# A nanobody against a response regulator domain

The target is a response regulatory domain-containing protein from Alphaproteobacteria. Its binding site combines a helical face, bearing both nonpolar and acidic side chains, with a neighbouring strand and loops.

Target sequence: MESIDLAQRRILVVEDEPLLAFDIIEQIEAHNGVALGPVTTLEAGLKALSEMHPDAAIINIHLGPKLVYELADRLLDQEVPFIFASSELRQDIPDRYNSVPLHAKPIDMVKAAAGLMKHGAAQAGE

Starting nanobody sequence: QVQLQESGGGLVQAGGSLRLSCAASGTNFSLYPLGWYRQAPGKQREWVAGITRIGWALYADFVKGRFTISRDNAKNTVFLQMNSLKPEDTAVYYCNRVGGRSEKDRLPWGKGTQVTVSS

Predicted complex (target, then binder):
Amino acid sequence: MESIDLAQRRILVVEDEPLLAFDIIEQIEAHNGVALGPVTTLEAGLKALSEMHPDAAIINIHLGPKLVYELADRLLDQEVPFIFASSELRQDIPDRYNSVPLHAKPIDMVKAAAGLMKHGAAQAGE
Amino acid sequence: QVQLQESGGGLVQAGGSLRLSCAASGTNFSLYPLGWYRQAPGKQREWVAGITRIGWALYADFVKGRFTISRDNAKNTVFLQMNSLKPEDTAVYYCNRVGGRSEKDRLPWGKGTQVTVSS
């Protein structure tokens, strides 16, 4: 029950703090996932989404001077499941992401995996 | 037993270049993200660069494009190409895995390789 299997899902990691990014990568790989990235900017995240076709994503909210929300909107539109890995408070996150899971770092992949295994907007409410 | 052996350091003038190597025995580097760390006298060891298992590289802000990390899994080796060296790069350089949430997750540290950059 404590182990989880990401089943070789290709998970895009968008995180601008390098050691936090490598922790997320290690968690994905320890649970049989395939980590794409890490990428550290909004622009690199948008490019990776369009070119690599990830099965899911783990994204920080603050990426240097920019917020991740353009990427988050595209993930919603493309029905790619994703989670926020961030210290933000839920109340400070736009309401359109209310169904997107929010996880603190360091990430607990056992708790986070459900949000990475679902499809589209319905995934976030389930 | 796991052993890490760093090499390639030396004395170099500011603006110069060095290529560091780190070979491992007793473990398979392909299992890990790998990185370089450095420690100057009186300071804590700090992360310099990391590379994922499949080749994505990240660097500390102070690197500013001057260093390149690479790996050769067939040789069980990680490298750091250092260009445009500055006196503040003077330190002992170490390799290890990146990741893990405690010091117990580190591989046993090697002796490191001294890099000295004179002005």
């Amino acid at each position: 029950m404590e182990s989880i299997d990401l089943a070789q899902r290709r998970i895009l990691v968008v995180e601008d703090e390098p050691l936090l990014a490598f922790d997320i990568i290690e968690q994905i790989e320890a649970h049989n996932g395939v980590a794409l990235g890490p990428v550290t900017t909004l622009e690199a995240g948008l490019k990776a989404l369009s070119e690599m076709h990830p099965d899911a994503a783990i994204i920080n909210i603050h990426l240097g001077p920019k917020l991740v929300y353009e990427l988050a909107d595209r993930l919603l539109d493309q029905e790619v499941p994703f989670i926020f890995a961030s210290s933000e408070l839920r109340q400070d996150i736009p309401d359109r992401y209310n169904s997107v899971p929010l996880h603190a770092k360091p990430i607990d992949m056992v708790k986070a995996a459900a949000g990475l295994m679902k499809h589209g907007a319905a995934q976030a409410g389930e | 037993q796991v052993q890490l052996q760093e090499s390639g350091g030396g004395l170099v003038q500011a603006g110069g270049s060095l290529r560091l190597s780190c070979a491992a025995s007793g473990t398979n580097f392909s299992l890990y993200p790998l990185g370089w760390y450095r420690q100057a006298p009186g300071k804590q060891r700090e992360w310099v660069a990391g590379i994922t298992r499949i080749g994505w590289a990240l660097y500390a802000d102070f690197v500013k494009g001057r260093f390149t990390i690479s790996r050769d899994n067939a040789k069980n080796t990680v490298f750091l190409q250092m260009n445009s060296l500055k006196p503040e790069d003077t330190a002992v350089y170490y390799c290890n895995r990146v990741g893990g949430r405690s010091e117990k997750d580190r591989l046993p540290w090697g002796k490191g390789t001294q890099v000295t950059v004179s002005s």

Residues are numbered sequentially along each chain, not by an antibody scheme. Initially, the binder's Pro33, Thr52, Leu58 and Val98 gather around target Phe22, while its Arg53, Arg97 and Arg101 pair with target Glu29, Glu26 and Asp23, respectively. All structures, and all verdicts on whether a mutation helps, harms or preserves binding, come from computation rather than measurement. Each design is compared with the working design, the best so far, from which it is made.

## 1. R53W+L58D+V98T

R53W+L58D+V98T ranks far worse than the starting nanobody, which remains the working design. The mutations remove the CDR2 arginine that pairs with target Glu29, put a charge where Leu58 meets target Pro18, Phe22 and Pro38, and make CDR3 position 98 more polar. Burying polar groups is a plausible cost, but the variant cannot be placed reliably, and no single mutation can be blamed.

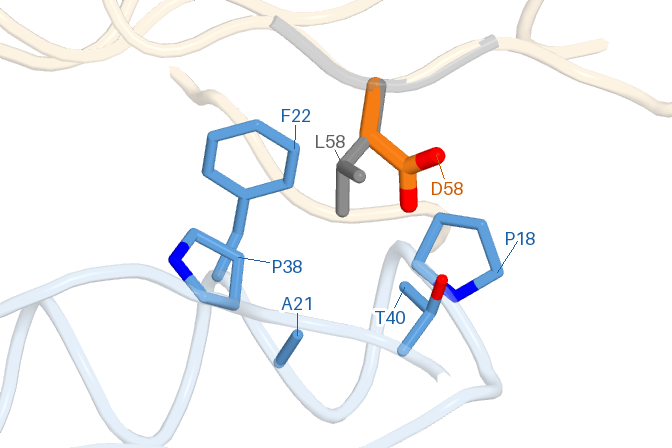
L58D, with the variant laid onto the earlier pose, shows the old side chain in gray, the new in orange and target residues, including Pro18, Phe22 and Pro38, in blue. Only one of the repeated predictions is pictured each time, with dashes for its possible hydrogen bonds; the discussion ignores those that don't recur across predictions.

## 2. V98I+R101Y

V98I+R101Y is a poorer predicted binder and is set aside. In CDR3, isoleucine rests against target Phe22 as valine does. Arg101, however, forms a salt bridge with target Asp23, lies against Gln27 and Pro106, and hydrogen-bonds to the Ile107 backbone, whereas tyrosine only grazes Asp23. Losing the long, charged side chain is the likelier cause.

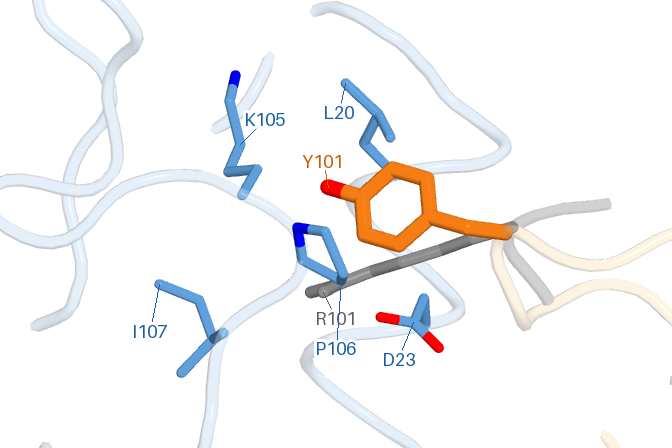
R101Y is shown near target Asp23, Pro106 and Ile107, with the old binder laid onto the new pose.

## 3. I54V

I54V is predicted to be advantageous and enters the working design. This CDR2 isoleucine only brushes target Ala35, and the smaller valine has no persistent partner. The contacts do not explain the gain.

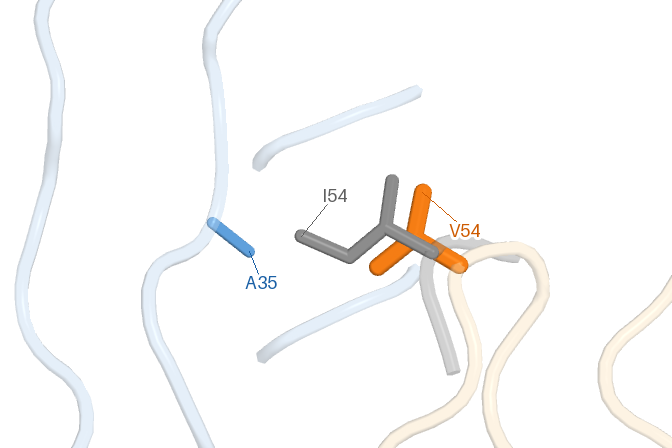
I54V appears beside target Ala35.

## 4. G100N

G100N ranks far worse and is not kept. The backbone of Gly100, in CDR3, hydrogen-bonds to target Glu26. Asparagine makes no lasting contact, and the nanobody shifts. Glycine permits backbone shapes that other residues resist, which may matter while the loop relies on this bond.

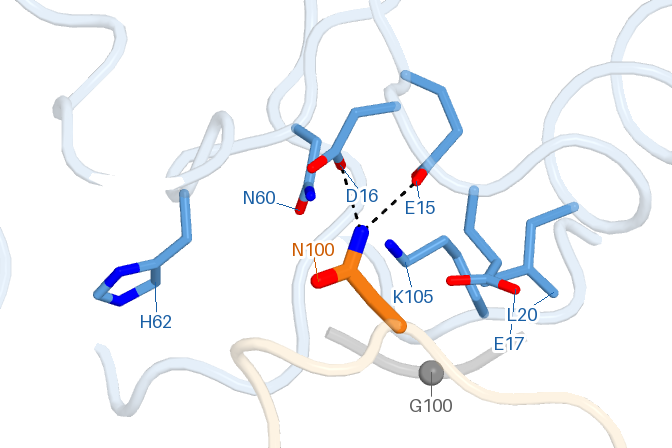
G100N is shown with target Asp16, Glu17 and Leu20, the old binder overlaid on the new pose.

## 5. P33I+V54I+G100N

P33I+V54I+G100N is predicted to be severely damaging, so the working design stands. The nanobody binds in a different orientation. Its CDR1 residue 33 leaves target Phe22 for Leu19, Leu20, Asp23 and Pro106. Ile54 now meets target Glu26, and residue 100 trades its bond to Glu26 for packing against target Glu17. With the whole interface rearranged, the individual effects cannot be separated.

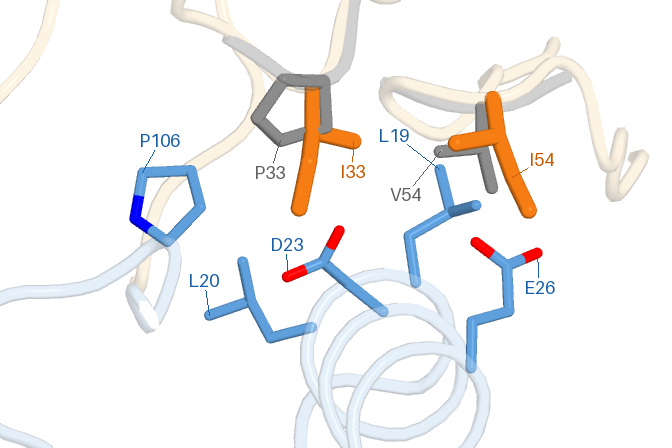
P33I and V54I appear with target Leu19, Asp23 and Glu26, the old binder overlaid on the new pose.

## 6. L58A+G100N

L58A+G100N is a much poorer predicted binder and is dropped. Alanine retains target Phe22 but loses Pro18 and Pro38, while Asn100 again gives up the backbone bond. The disturbance spreads: binder Thr52 and Trp56 find new partners in target Glu29 and Ile25, but Trp56 leaves target Met52, and the salt bridges of binder Arg53 and Arg97 break.

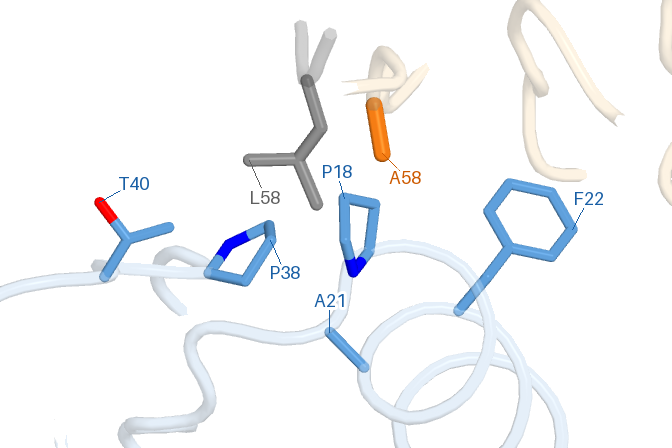
L58A is shown among target Pro18, Phe22 and Pro38.

## 7. P33T+R53Y

P33T+R53Y ranks far worse, leaving the working design unchanged. Threonine brings a hydroxyl where proline lies against target Phe22, and neutral tyrosine cannot replace the salt bridge from Arg53 to target Glu29. Either could be costly, but there is no dependable model of this complex.

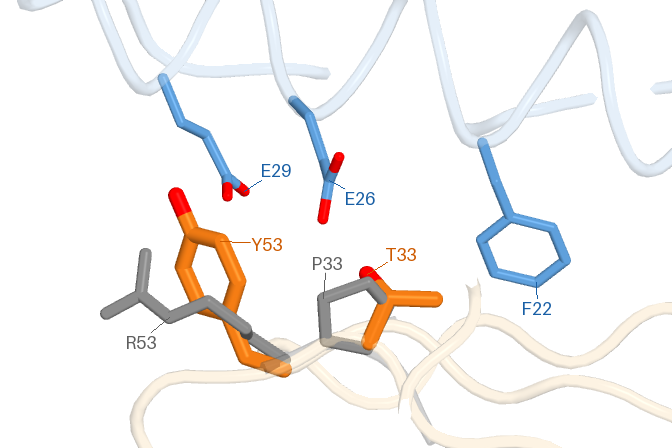
R53Y and P33T, laid onto the earlier pose, appear with target Phe22, Glu26 and Glu29.

## 8. L58A

On its own, L58A is predicted to be strongly damaging and is not adopted. The shorter side chain again keeps target Phe22 and loses Pro18 and Pro38. Binder Trp56 moves from target Gly37 and Met52 to Phe22, and Gly100 loses its bond to target Glu26. In this setting, leucine's bulk seems to hold the surrounding contacts in place.

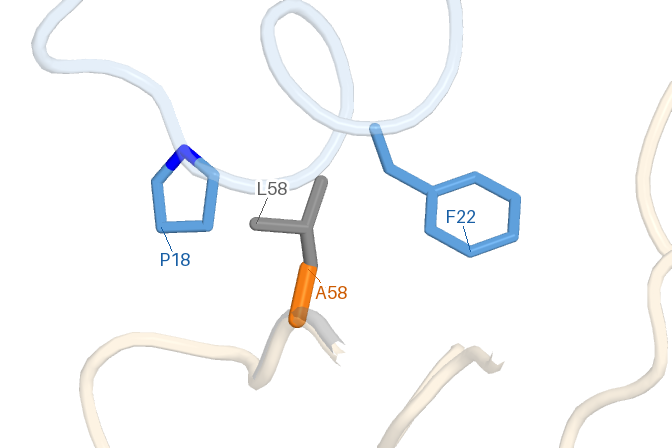
L58A is shown beside target Pro18 and Phe22, with the old binder laid onto the new pose.

## 9. P33I+L58A+R106L

P33I+L58A+R106L ranks better and becomes the working design. Where proline reaches only target Phe22, Ile33 also covers Ile25 and Glu26. Ala58 loses target Pro38 but holds Pro18 and Phe22. Binder residue 106, in CDR3, has no stable contact before or after.

Elsewhere, framework Trp47 gains target Phe22, and Arg53 forms a salt bridge with target Glu26 as Gly100 releases it. Added nonpolar bulk at position 33 may compensate for the smaller residue at 58, although the mutations are not separated here.

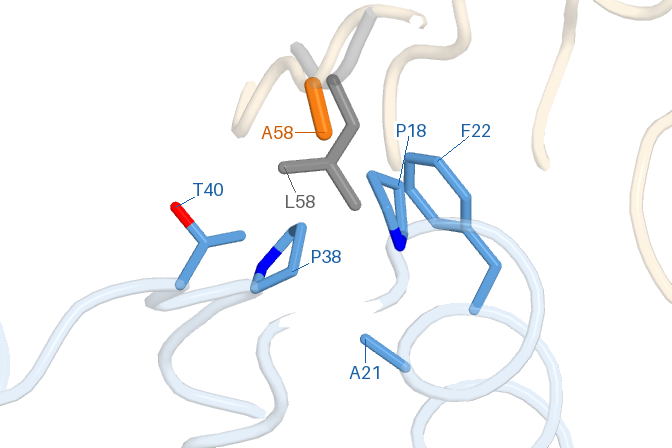
L58A appears with target Pro18, Ala21, Phe22 and Pro38.

## 10. I33P

The reversion I33P gives a much poorer predicted binder, so isoleucine stays. Proline touches target Phe22 and Glu26 but misses Ile25. As the nanobody shifts, its Trp47 leaves Phe22 and its Trp56 exchanges target Leu36 and Gly37 for Pro38. This isolates Ile33 as important in the Ala58 background, probably because it fits the helix surface more fully.

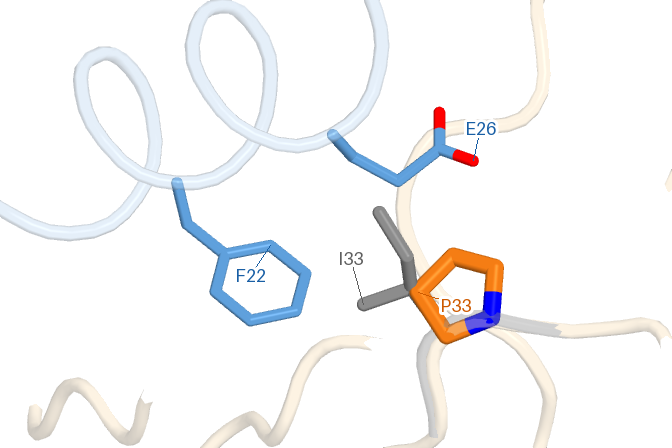
I33P is shown beside target Phe22 and Glu26, the old binder overlaid on the new pose.

## 11. I51T

I51T is predicted to be tolerated, ranking about the same, and is not carried forward. Either CDR2 residue only skims target Phe22, which may explain why the added polarity matters so little.

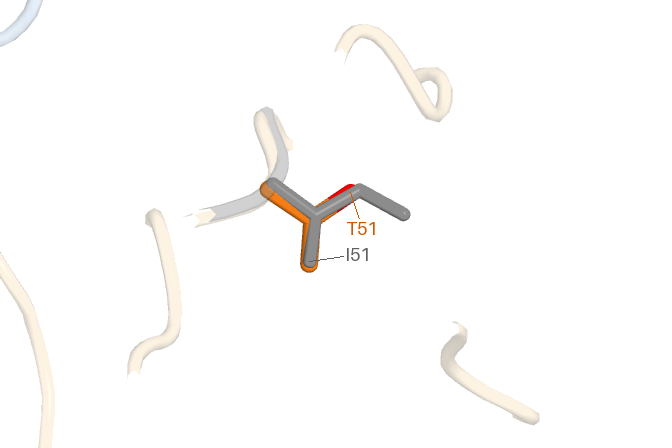
I51T is shown with no target residue close enough to draw.

## 12. G50T+I51N+G100L

G50T+I51N+G100L ranks far worse and is discarded. The original residues make only marginal contact, Gly50 and Ile51 with target Phe22 and Gly100 with target Glu26. Replacing glycines could crowd the interface or strain the binder's backbone, but without a reliable bound structure the cause remains open.

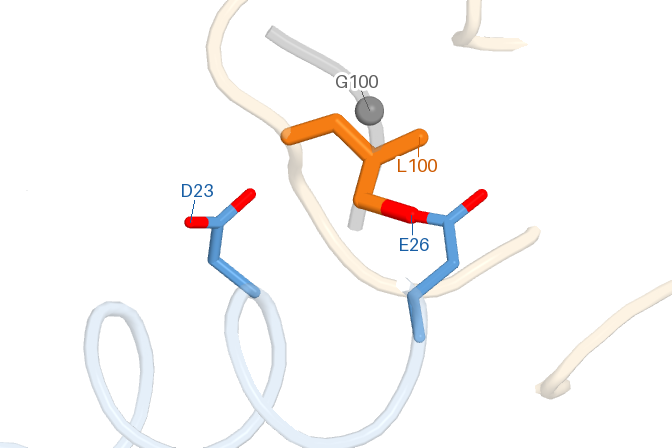
G100L appears near target Asp23 and Glu26.

## 13. W56S+R101K

W56S+R101K is predicted to be highly damaging, and both original residues stay. In CDR2, the broad ring of Trp56 covers target Leu36, Gly37, Val39 and Met52, whereas serine offers just a hydrogen bond to the Gly37 backbone. Lys101 keeps the positive charge yet sustains none of arginine's contacts. This suggests that the guanidinium group's shape matters too, although the loss of tryptophan may contribute.

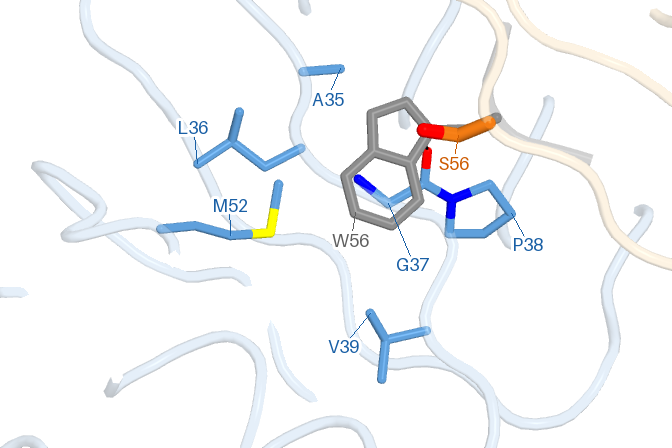
W56S is shown with target Leu36, Gly37, Val39 and Met52.

## 14. V54L+G100N

V54L+G100N is a better predicted binder and takes over as the working design. Unlike valine, Leu54 lightly touches target Val34 and Ala35. Asn100 has no steady partner, but neighbouring Arg101 adds packing against target Asp23. Asparagine may be acceptable now because the glycine's backbone bond is already gone. These small changes do not reveal which mutation brings the gain.

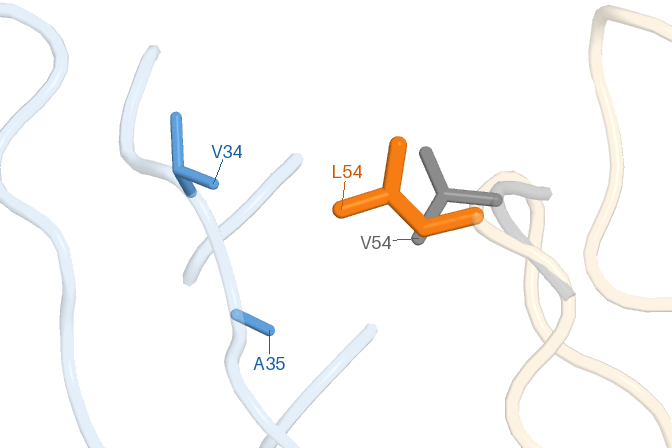
V54L appears beside target Val34 and Ala35.

## 15. A58L+R101Y

A58L+R101Y ranks worse and is not retained. Leucine regains target Pro38. Tyrosine lies against target Leu20, Asp23 and Pro106 but forfeits the Asp23 salt bridge and the Ile107 hydrogen bond. The nanobody shifts, and its Trp47 loses target Leu19. As in design 2, losing arginine's polar contacts is a plausible cause, though not an isolated one.

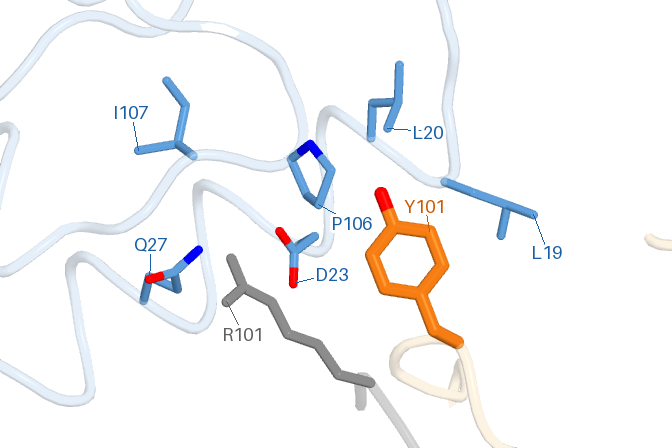
R101Y is shown among target Leu20, Asp23, Pro106 and Ile107.

## 16. T52P

T52P is predicted to be very damaging, so threonine stays. This CDR2 residue contacts target Phe22 and Ile25, and proline keeps only Phe22. Binder Trp56 gains a backbone hydrogen bond with target Gly37 and packing on Pro38 and Val39, evidently without compensating. Proline's rigid ring may distort the loop.

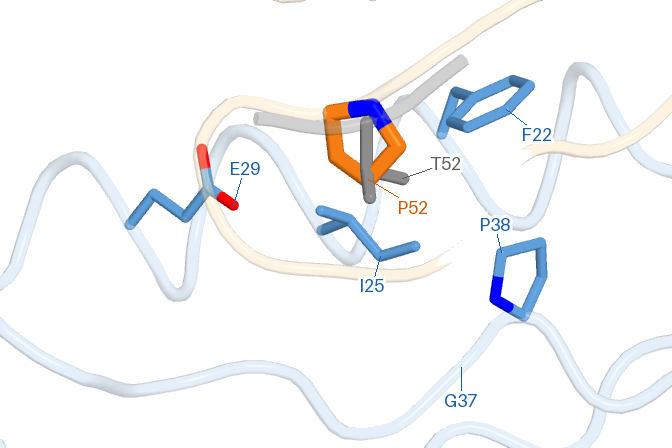
T52P appears with target Phe22, Ile25 and Gly37.

## What this target wants from a binder

Design 14 is the best overall and ranks far better than the start, with a confidently predicted interface. Relative to the starting nanobody, it carries P33I+I54L+L58A+G100N+R106L.

Final sequence: QVQLQESGGGLVQAGGSLRLSCAASGTNFSLYILGWYRQAPGKQREWVAGITRLGWAAYADFVKGRFTISRDNAKNTVFLQMNSLKPEDTAVYYCNRVGNRSEKDLLPWGKGTQVTVSS

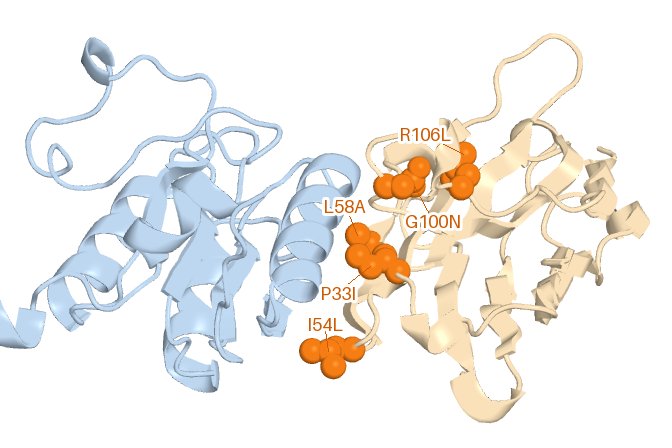
The final complex shows the target in pale blue and the binder in pale orange, with side chains that differ from the start as orange spheres.

The predictions favor a largely nonpolar enclosure for target Phe22, built from binder Ile33, Trp47, Thr52, Ala58 and Val98, with the large aromatic Trp56 over target Leu36, Gly37 and Met52. They also favor arginines facing the target's acids: Arg53 with Glu26 and Glu29, Arg97 with Glu26, and Arg101 with Asp23 and the Ile107 backbone.

Some preferences depend on context. Ala58 is favored only alongside Ile33, and Asn100 only in a background that already lacks the Gly100 backbone bond. Peripheral positions 51 and 54 allow some variation.

The predictions argue against proline at binder position 52, or at 33 when 58 is alanine. Less certainly, since these mutations occur only in combinations, they also disfavor an acid at 58, a small residue at 56, and replacement of Arg53 or Arg101.